# Side-chain choices in a minibinder against a PilT domain protein

Our target is a PilT protein domain protein from Pseudomonadota.

Target sequence: METHTMKRLYLDTHILIWLYQDGGARLTPQGIRAIDFAEQLLISPMVELELAYLQEISRINCPAATILDCLQRDIGLQTCQQPFAAVIGAALKLDWTRDPFDRIIVAQAAHRESPLLTADQNIAKYYSAAIW

Starting minibinder sequence: RPFKIIFLELYAIAKNFSPELEEEFEELHREYEEALREELEAGGEGEIEIRRRLLVALIKALKEYARERFGDEKVLRRIDELLKRAQ

This is the structural model for those sequences.
Amino acid sequence: METHTMKRLYLDTHILIWLYQDGGARLTPQGIRAIDFAEQLLISPMVELELAYLQEISRINCPAATILDCLQRDIGLQTCQQPFAAVIGAALKLDWTRDPFDRIIVAQAAHRESPLLTADQNIAKYYSAAIW
Amino acid sequence: RPFKIIFLELYAIAKNFSPELEEEFEELHREYEEALREELEAGGEGEIEIRRRLLVALIKALKEYARERFGDEKVLRRIDELLKRAQ
Repeated sequence: METHTMKRLYLDTHILIWLYQDGGARLTPQGIRAIDFAEQLLISPMVELELAYLQEISRINCPAATILDCLQRDIGLQTCQQPFAAVIGAALKLDWTRDPFDRIIVAQAAHRESPLLTADQNIAKYYSAAIW
Repeated sequence: RPFKIIFLELYAIAKNFSPELEEEFEELHREYEEALREELEAGGEGEIEIRRRLLVALIKALKEYARERFGDEKVLRRIDELLKRAQ
């Protein structure tokens, strides 16, 4: 297997939930290697909003801050600091999804030309740097 | 950098088992980071090889502490699984 170190790896919301709940158990071997060897692990701020939303509708039972603090401590997760207007500009070019969470999360990674770790099949179909 | 998932899973085992095991893990992790810094500055071995050796030492120390303090076979088996993955 190629040992290429990727500079940035973005994670979607469900990846964070799975890491927090089960560690690597629900990830593929490729996903585990990507997390282990990425120089930066990043999320869009939209991921934090989605975690809070999921808690508000009782899809998860844990506060977003608790999940993020754990993953920052344990795997070095960081929130991407790209200006919001720039991310929106990138998102306007993504005409294959109307889901605002997906659209912003993908745009965040795409603006930095970076891989996004996601199990979402629609994202994988249209974002060529999506990995699983 | 490498082995992030193993560290995450070790922390989860310790946290979910007892505050004492969690505190021991945190101390061992601090010692790991200090030793890593020193060995990287000294050079010689590659970074991945240094990280692997120090991680194996951490896991073995955690296992020994857990065995002596608690003797819980389920926890010891889970720690052993992570040791195998690190080696």

Every structure and binding outcome here is computed, and none is measured.

## Trial 1: L8Q

We begin in the binder's first helix, changing L8 to a polar glutamine. Our baseline, the starting design, has no reliable placement on the target, so we cannot say what the leucine touches.

The computed call on L8Q: worse. The variant cannot be placed reliably either. This position may prefer a hydrophobic side chain, but we have no contacts to support that, and we keep L8.

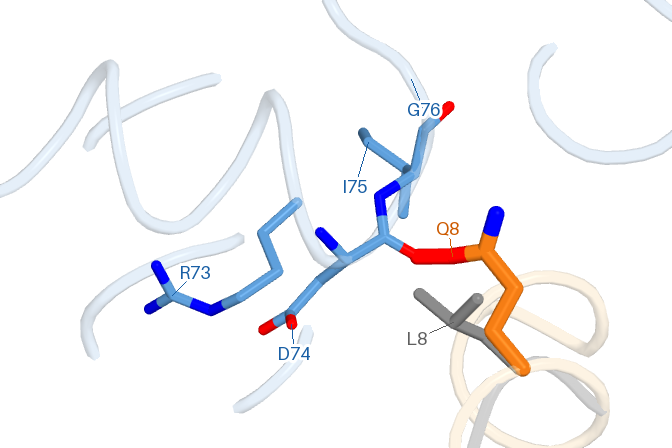
L8Q near target R73, D74 and I75, with the old binder laid onto the new pose, the old side chain in gray, the new one in orange and target residues in blue. These views use one predicted model apiece and draw its polar contacts as dashes; the discussion ignores those that don't recur across predictions.

## Trial 2: K4R

One helical turn earlier, binder K4, whose partners are likewise unknown, becomes arginine.

For binding to the target, K4R is predicted to be about neutral. We do get a pose to inspect: R4 hydrogen-bonds to the backbone of target I35, A38 and I75 and lies against I35, L41 and I75, while its own backbone bonds to target D36. Both residues are long, positive hydrogen-bond donors, so they may do much the same job. K4 stays.

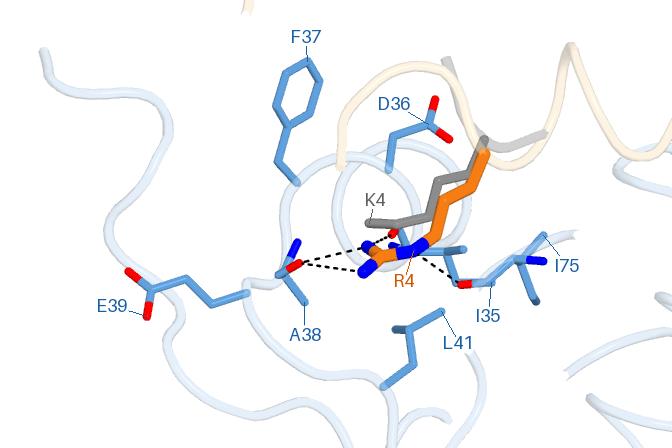
K4R among target I35, D36, A38, L41 and I75.

## Trial 3: L8W

Back at binder L8, still without known contacts, we try tryptophan, the largest side chain.

Taken on its own, L8W appears to disfavor binding in the model. No trustworthy pose emerges, so we can only guess that the rigid rings are too bulky. Hydrophobic character alone does not seem to be enough here, and the baseline is unchanged.

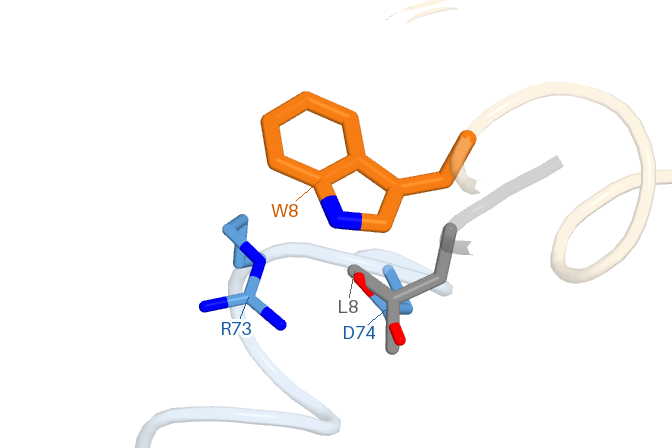
L8W near target R73 and D74, with the old binder laid onto the new pose.

## Trial 4: I5G

Now we remove a side chain altogether. Binder I5, another first-helix residue whose contacts we cannot assign, becomes glycine.

Note on I5G: predicted binding goes down. The binder's placement remains uncertain. Glycine gives up hydrophobic surface and also tends to loosen a helix, and either effect could be responsible. We keep the isoleucine.

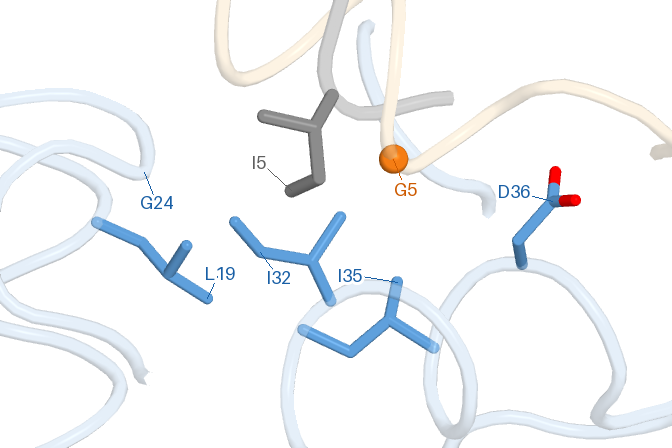
I5G with target L19, I32, I35 and D36.

## Trial 5: I5Q

We stay at binder I5, its partners still undefined, and substitute glutamine.

Put simply, I5Q is expected to make this binder stick to the target less tightly. Again there is no dependable pose. But glutamine is comfortable in helices, so a looser helix is unlikely to explain both results at this position. The shared loss of a branched hydrocarbon side chain is the more plausible cause, and I5 stays.

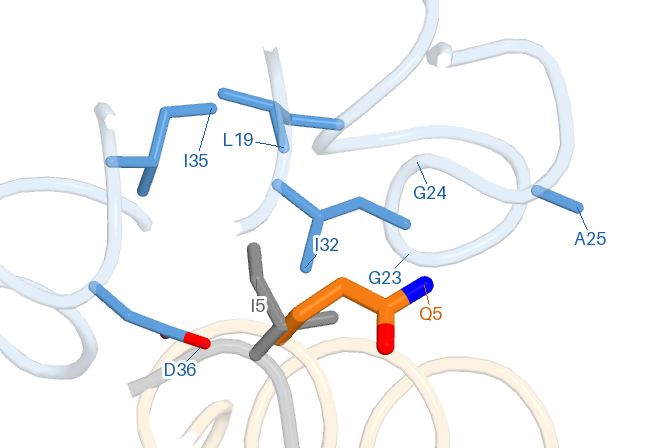
I5Q with target L19, G24, I32, I35 and D36.

## Trial 6: R1S

We move to the loop at the binder's N-terminus, where R1, with no contacts we can trust, becomes a small, uncharged serine.

The computed call on R1S: better. The binder now has a defined pose, in which S1 only grazes target D36. So light a touch hardly explains the result; perhaps the long arginine gets in the way as this end approaches the target. We carry R1S forward as the new baseline.

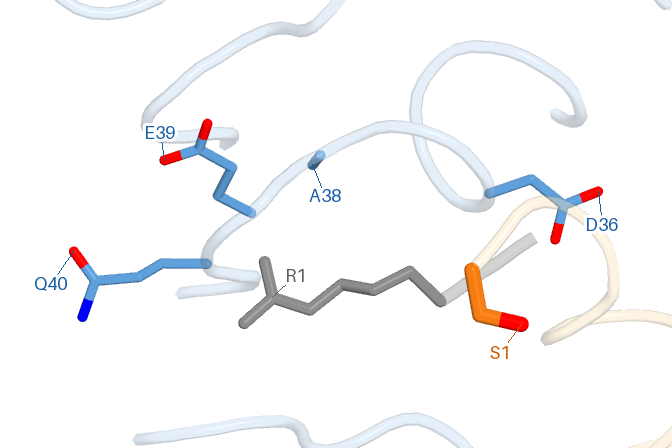
R1S beside target D36, A38, E39 and Q40.

## Trial 7: K15R

Farther along the first helix, binder K15 makes glancing contact with target Y20. We replace it with arginine.

For binding to the target, K15R is predicted to be beneficial. Yet what we see is R15 sitting close to target R73, a like charge that would ordinarily repel it. Arginine's flat guanidinium group offers more ways to stack and hydrogen-bond than lysine's amine, but the contacts here do not account for the gain. K15R joins the baseline.

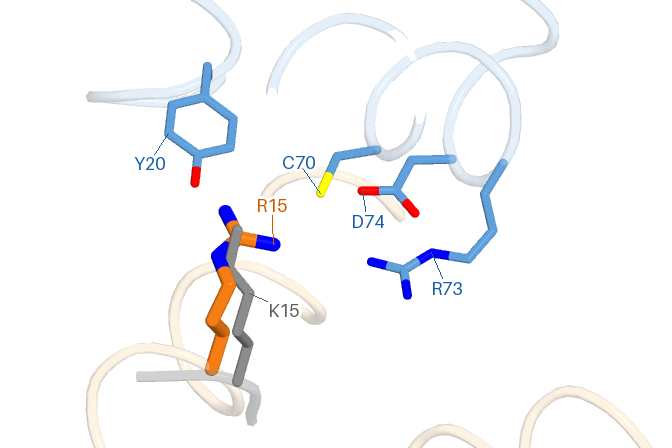
K15R with target Y20, C70, R73 and D74.

## Trial 8: E26D

In the second helix, binder E26 forms a salt bridge with target R73. Aspartate keeps the charge on a side chain one carbon shorter.

Taken on its own, E26D appears roughly binding-neutral in the prediction. D26 has no consistent contact with the target, so the bridge is gone at little apparent cost. Salt bridges near solvent often contribute little, because water competes for both partners, and that may apply here. We keep E26.

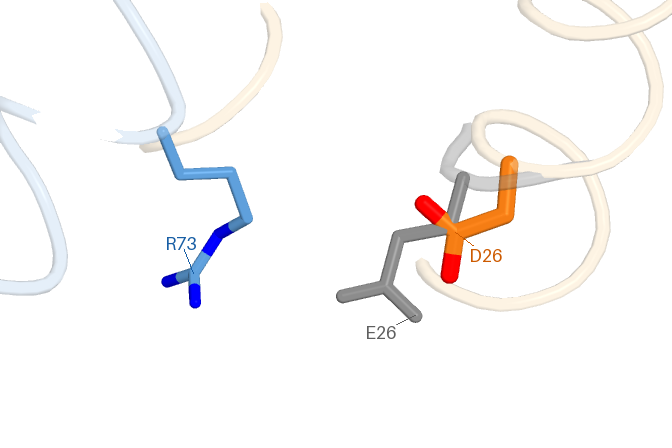
E26D and target R73.

## Trial 9: E9Y

Binder E9, in the first helix, faces a target loop, resting against G23 and hydrogen-bonding to the backbone of G24. We put a tyrosine there.

Note on E9Y: modelled binding goes down. Y9 lies against target A25 instead, and the bond to G24 disappears. Elsewhere, binder S1 gains a backbone hydrogen bond with target D36, and binder R15 both touches target Y20 and bonds to its backbone. Meanwhile, binder K4 loses its bond to the backbone of target D36 and its contact with L41.

The ring may fit this loop poorly and shift the helix, though we cannot single out one cause. The baseline keeps E9.

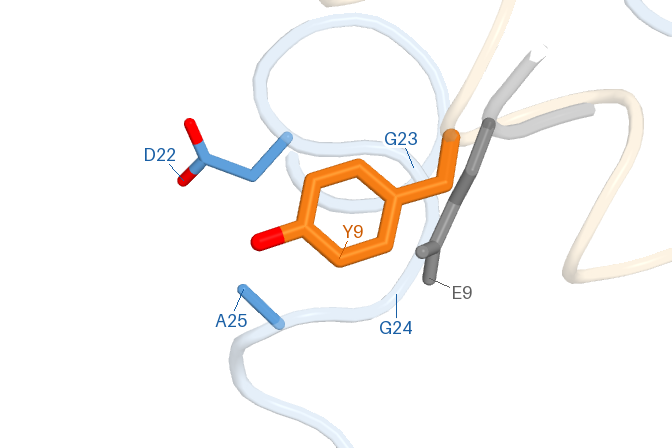
E9Y beside target D22, G23, G24 and A25.

## Trial 10: K4N

With a posed baseline, we can see what binder K4 does. Its side chain hydrogen-bonds to the backbone of target I35, D36 and A38 and lies along I35, D36, L41 and I75, while its own backbone bonds to D36. We change it to asparagine.

Put simply, K4N is predicted to make this binder stick far less tightly, and the model can no longer place it with confidence. The lysine reaches the end of a target helix, where free backbone carbonyls suit a positive donor. Asparagine can donate hydrogen bonds too, but it is uncharged and probably too short, leaving a polar amide beside hydrophobic residues. We retain K4.

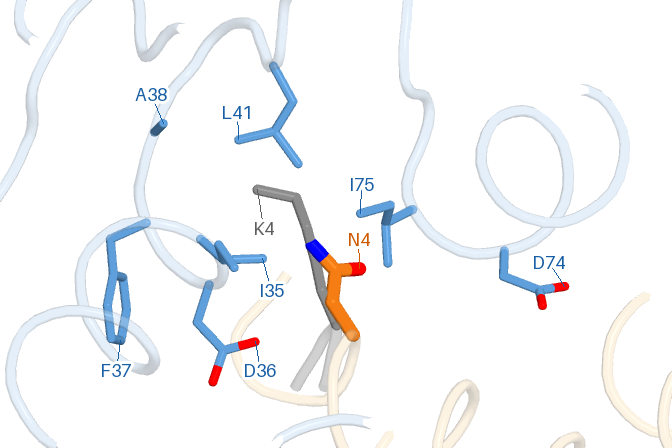
K4N among target I35, D36, A38, L41 and I75.

## Trial 11: L8V

Binder L8 now sits against target L19, G23, D74 and I75. We trim it to valine.

The computed call on L8V: better. V8 still touches target L19, G23 and D74, though in this model it no longer reaches I75. Binder S1 gains a backbone-to-backbone hydrogen bond with target D36, binder I5 also meets D36, and binder E9 settles against target G24. Binder K4 loses touch with target L41.

Recall that glutamine and tryptophan both rank below leucine, albeit in the starting design. A compact hydrophobic residue seems to suit this spot, perhaps by letting its neighbors sit closer. L8V enters the baseline.

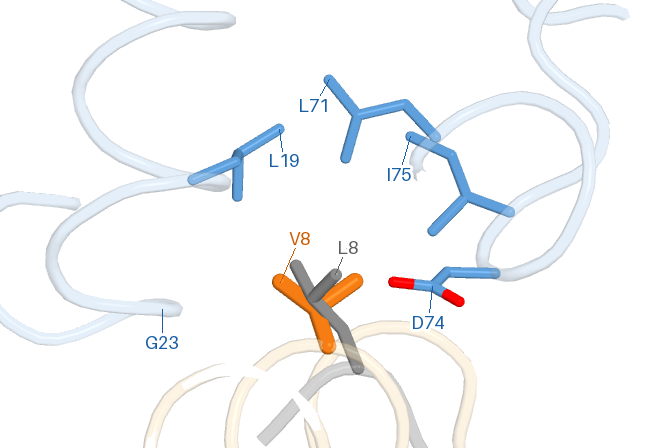
L8V with target L19, G23, L71, D74 and I75.

## Trial 12: Y11S

One turn along the same helix, binder Y11 leans on target R73 and D74. Serine keeps a hydroxyl group and drops the ring.

For binding to the target, Y11S is computed to be beneficial. S11 hydrogen-bonds to both R73 and D74. New contacts also form between binder K4 and target L41, binder F7 and target D74, and binder H29 and target R73. The likely reading is that this charged patch prefers a small polar partner, and that removing the ring makes room for nearby residues. We carry Y11S forward.

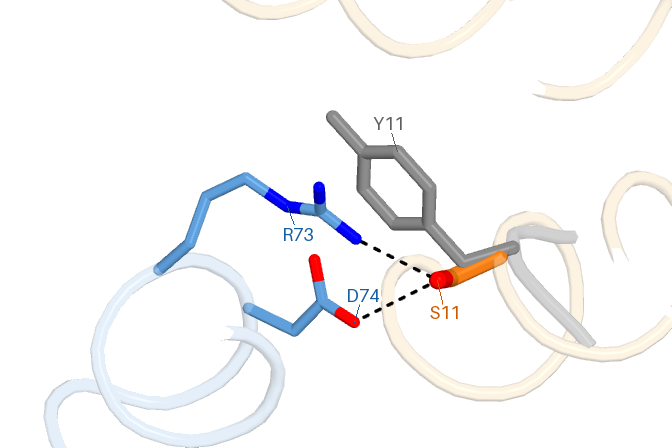
Y11S beside target R73 and D74.

## Trial 13: F7M

That brings us to binder F7, in the first helix, which now rests on target D74. We exchange it for methionine.

Taken on its own, F7M appears to favor binding in the model. M7 touches the same D74, so the visible changes lie elsewhere. Binder A12 meets target D22, and binder H29 hydrogen-bonds to the backbone of target R73, while binder K4 slips away from target L41. A flexible chain in place of a rigid ring may let both helices settle more comfortably. F7M becomes part of the baseline.

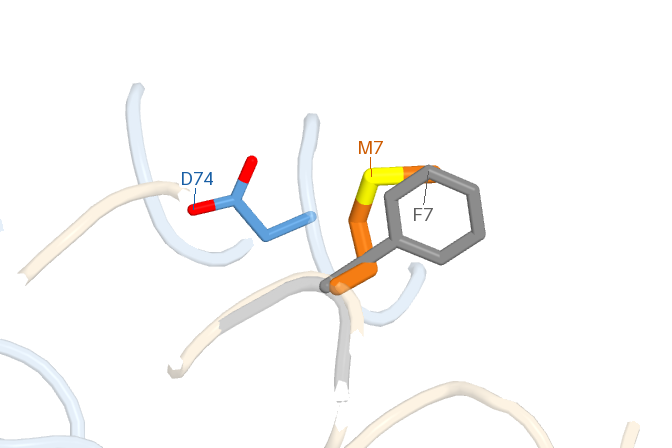
F7M and target D74.

## Trial 14: E9Q

In this baseline, binder E9 simply lies against target G23. Glutamine keeps its shape and removes its charge.

Note on E9Q: predicted binding stays about where it is. Q9 keeps the G23 contact and adds a hydrogen bond to that residue's backbone, while binder K4 regains target L41 and binder V8 regains G23. Notice that extra contacts need not improve a design. Together with the tyrosine result, this suggests that shape matters more than charge here. We stay with E9.

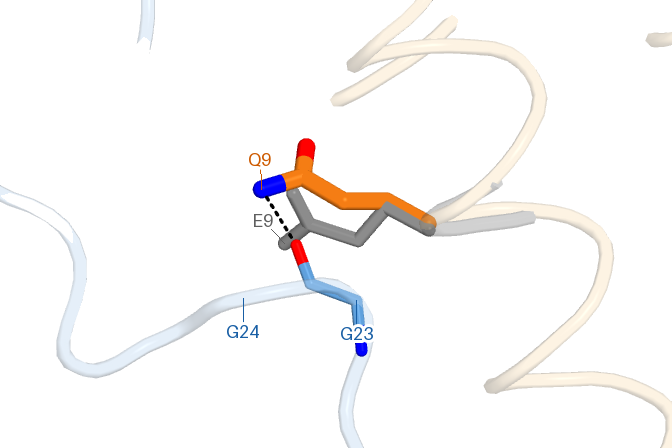
E9Q beside target G23 and G24.

## Trial 15: K4A

Binder K4 still bonds to the backbone of target I35, D36 and A38, and lies along I35, D36 and I75. This time we cut it back to alanine.

Put simply, K4A is expected to loosen this binder's hold on the target. A4 keeps the bond from its own backbone to target D36 and still touches I75, but the side-chain hydrogen bonds are gone. Binder P2 also loses target F37, and binder A12 loses target D22. Since arginine is tolerated while asparagine and alanine are penalized, we infer that this position needs a long, positive donor. K4 remains.

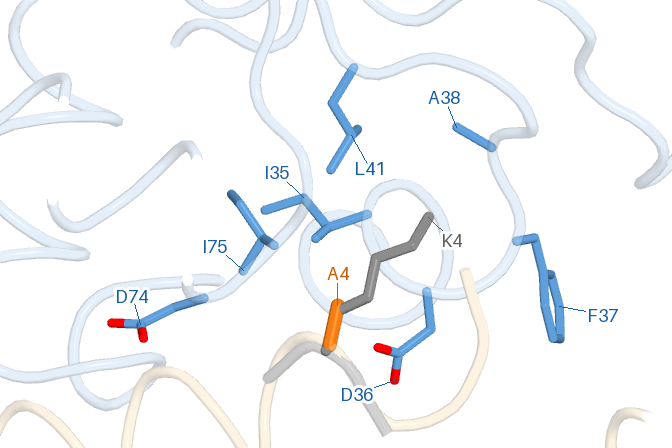
K4A among target I35, D36, F37, A38 and I75.

## Trial 16: R15K

By now, binder R15 lies against target Y20 and hydrogen-bonds to both its side chain and its backbone, while remaining near target R73. We change it back to lysine.

The computed call on R15K: worse. K15 still touches Y20 and bonds to its backbone, and binder V8 picks up target G23, but the bond to the tyrosine side chain is lost. Arginine's broader head may engage Y20 more fully. The preference agrees with trial 7, although that bond is not seen there, so it may be only part of the reason. We keep R15.

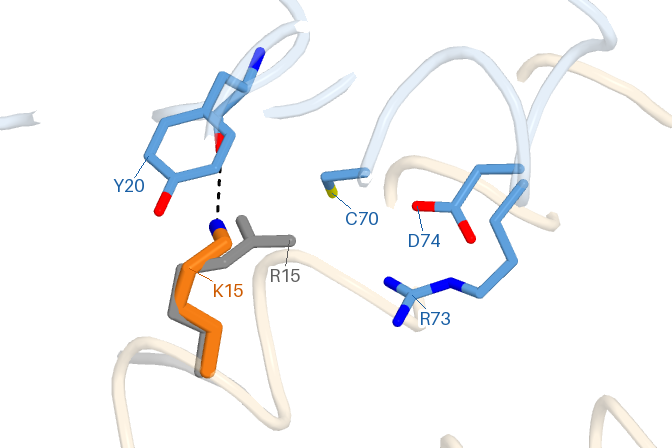
R15K with target Y20, C70, R73 and D74.

## What this target wants from a binder

The best design is the one from trial 13, carrying R1S, F7M, L8V, Y11S and K15R. It ranks far above the start in predicted binding, and its interface is modelled with confidence.

Final sequence: SPFKIIMVELSAIARNFSPELEEEFEELHREYEEALREELEAGGEGEIEIRRRLLVALIKALKEYARERFGDEKVLRRIDELLKRAQ

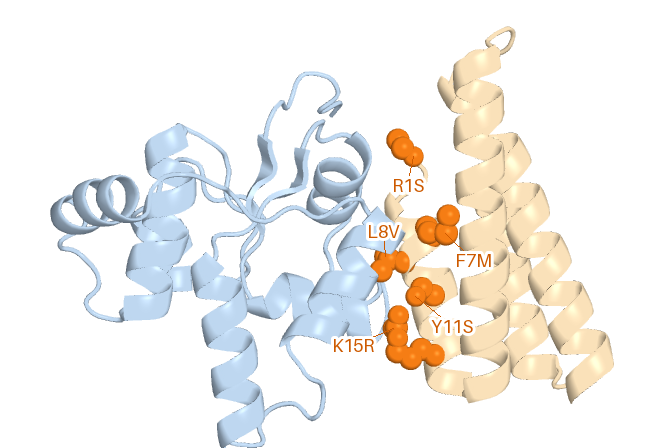
The whole final complex, with the target in pale blue, the binder in pale orange and the side chains that differ from the start as orange spheres.

The predictions favor an interface carried mainly by the binder's first helix. At position 4, they favor a long, positive side chain that reaches the backbone around target I35, D36 and A38. Beside it they favor branched hydrophobic residues: isoleucine at 5, against target I32 and I35, and a compact valine at 8, against target L19 and I75.

Facing target R73 and D74, the preferred binder residues are a flexible methionine at 7 and a small, hydrogen-bonding serine at 11. Arginine is preferred at 15, beside target Y20, and serine at 1. There is more freedom at binder position 9, which accepts glutamate or glutamine, and at 26, where the salt bridge appears dispensable.

Above all, the predictions argue against shortening binder K4. They also disfavor glycine or glutamine at 5, glutamine at 8, and the aromatic residues tried at 7, 8, 9 and 11, where slimmer side chains appear to fit this target better.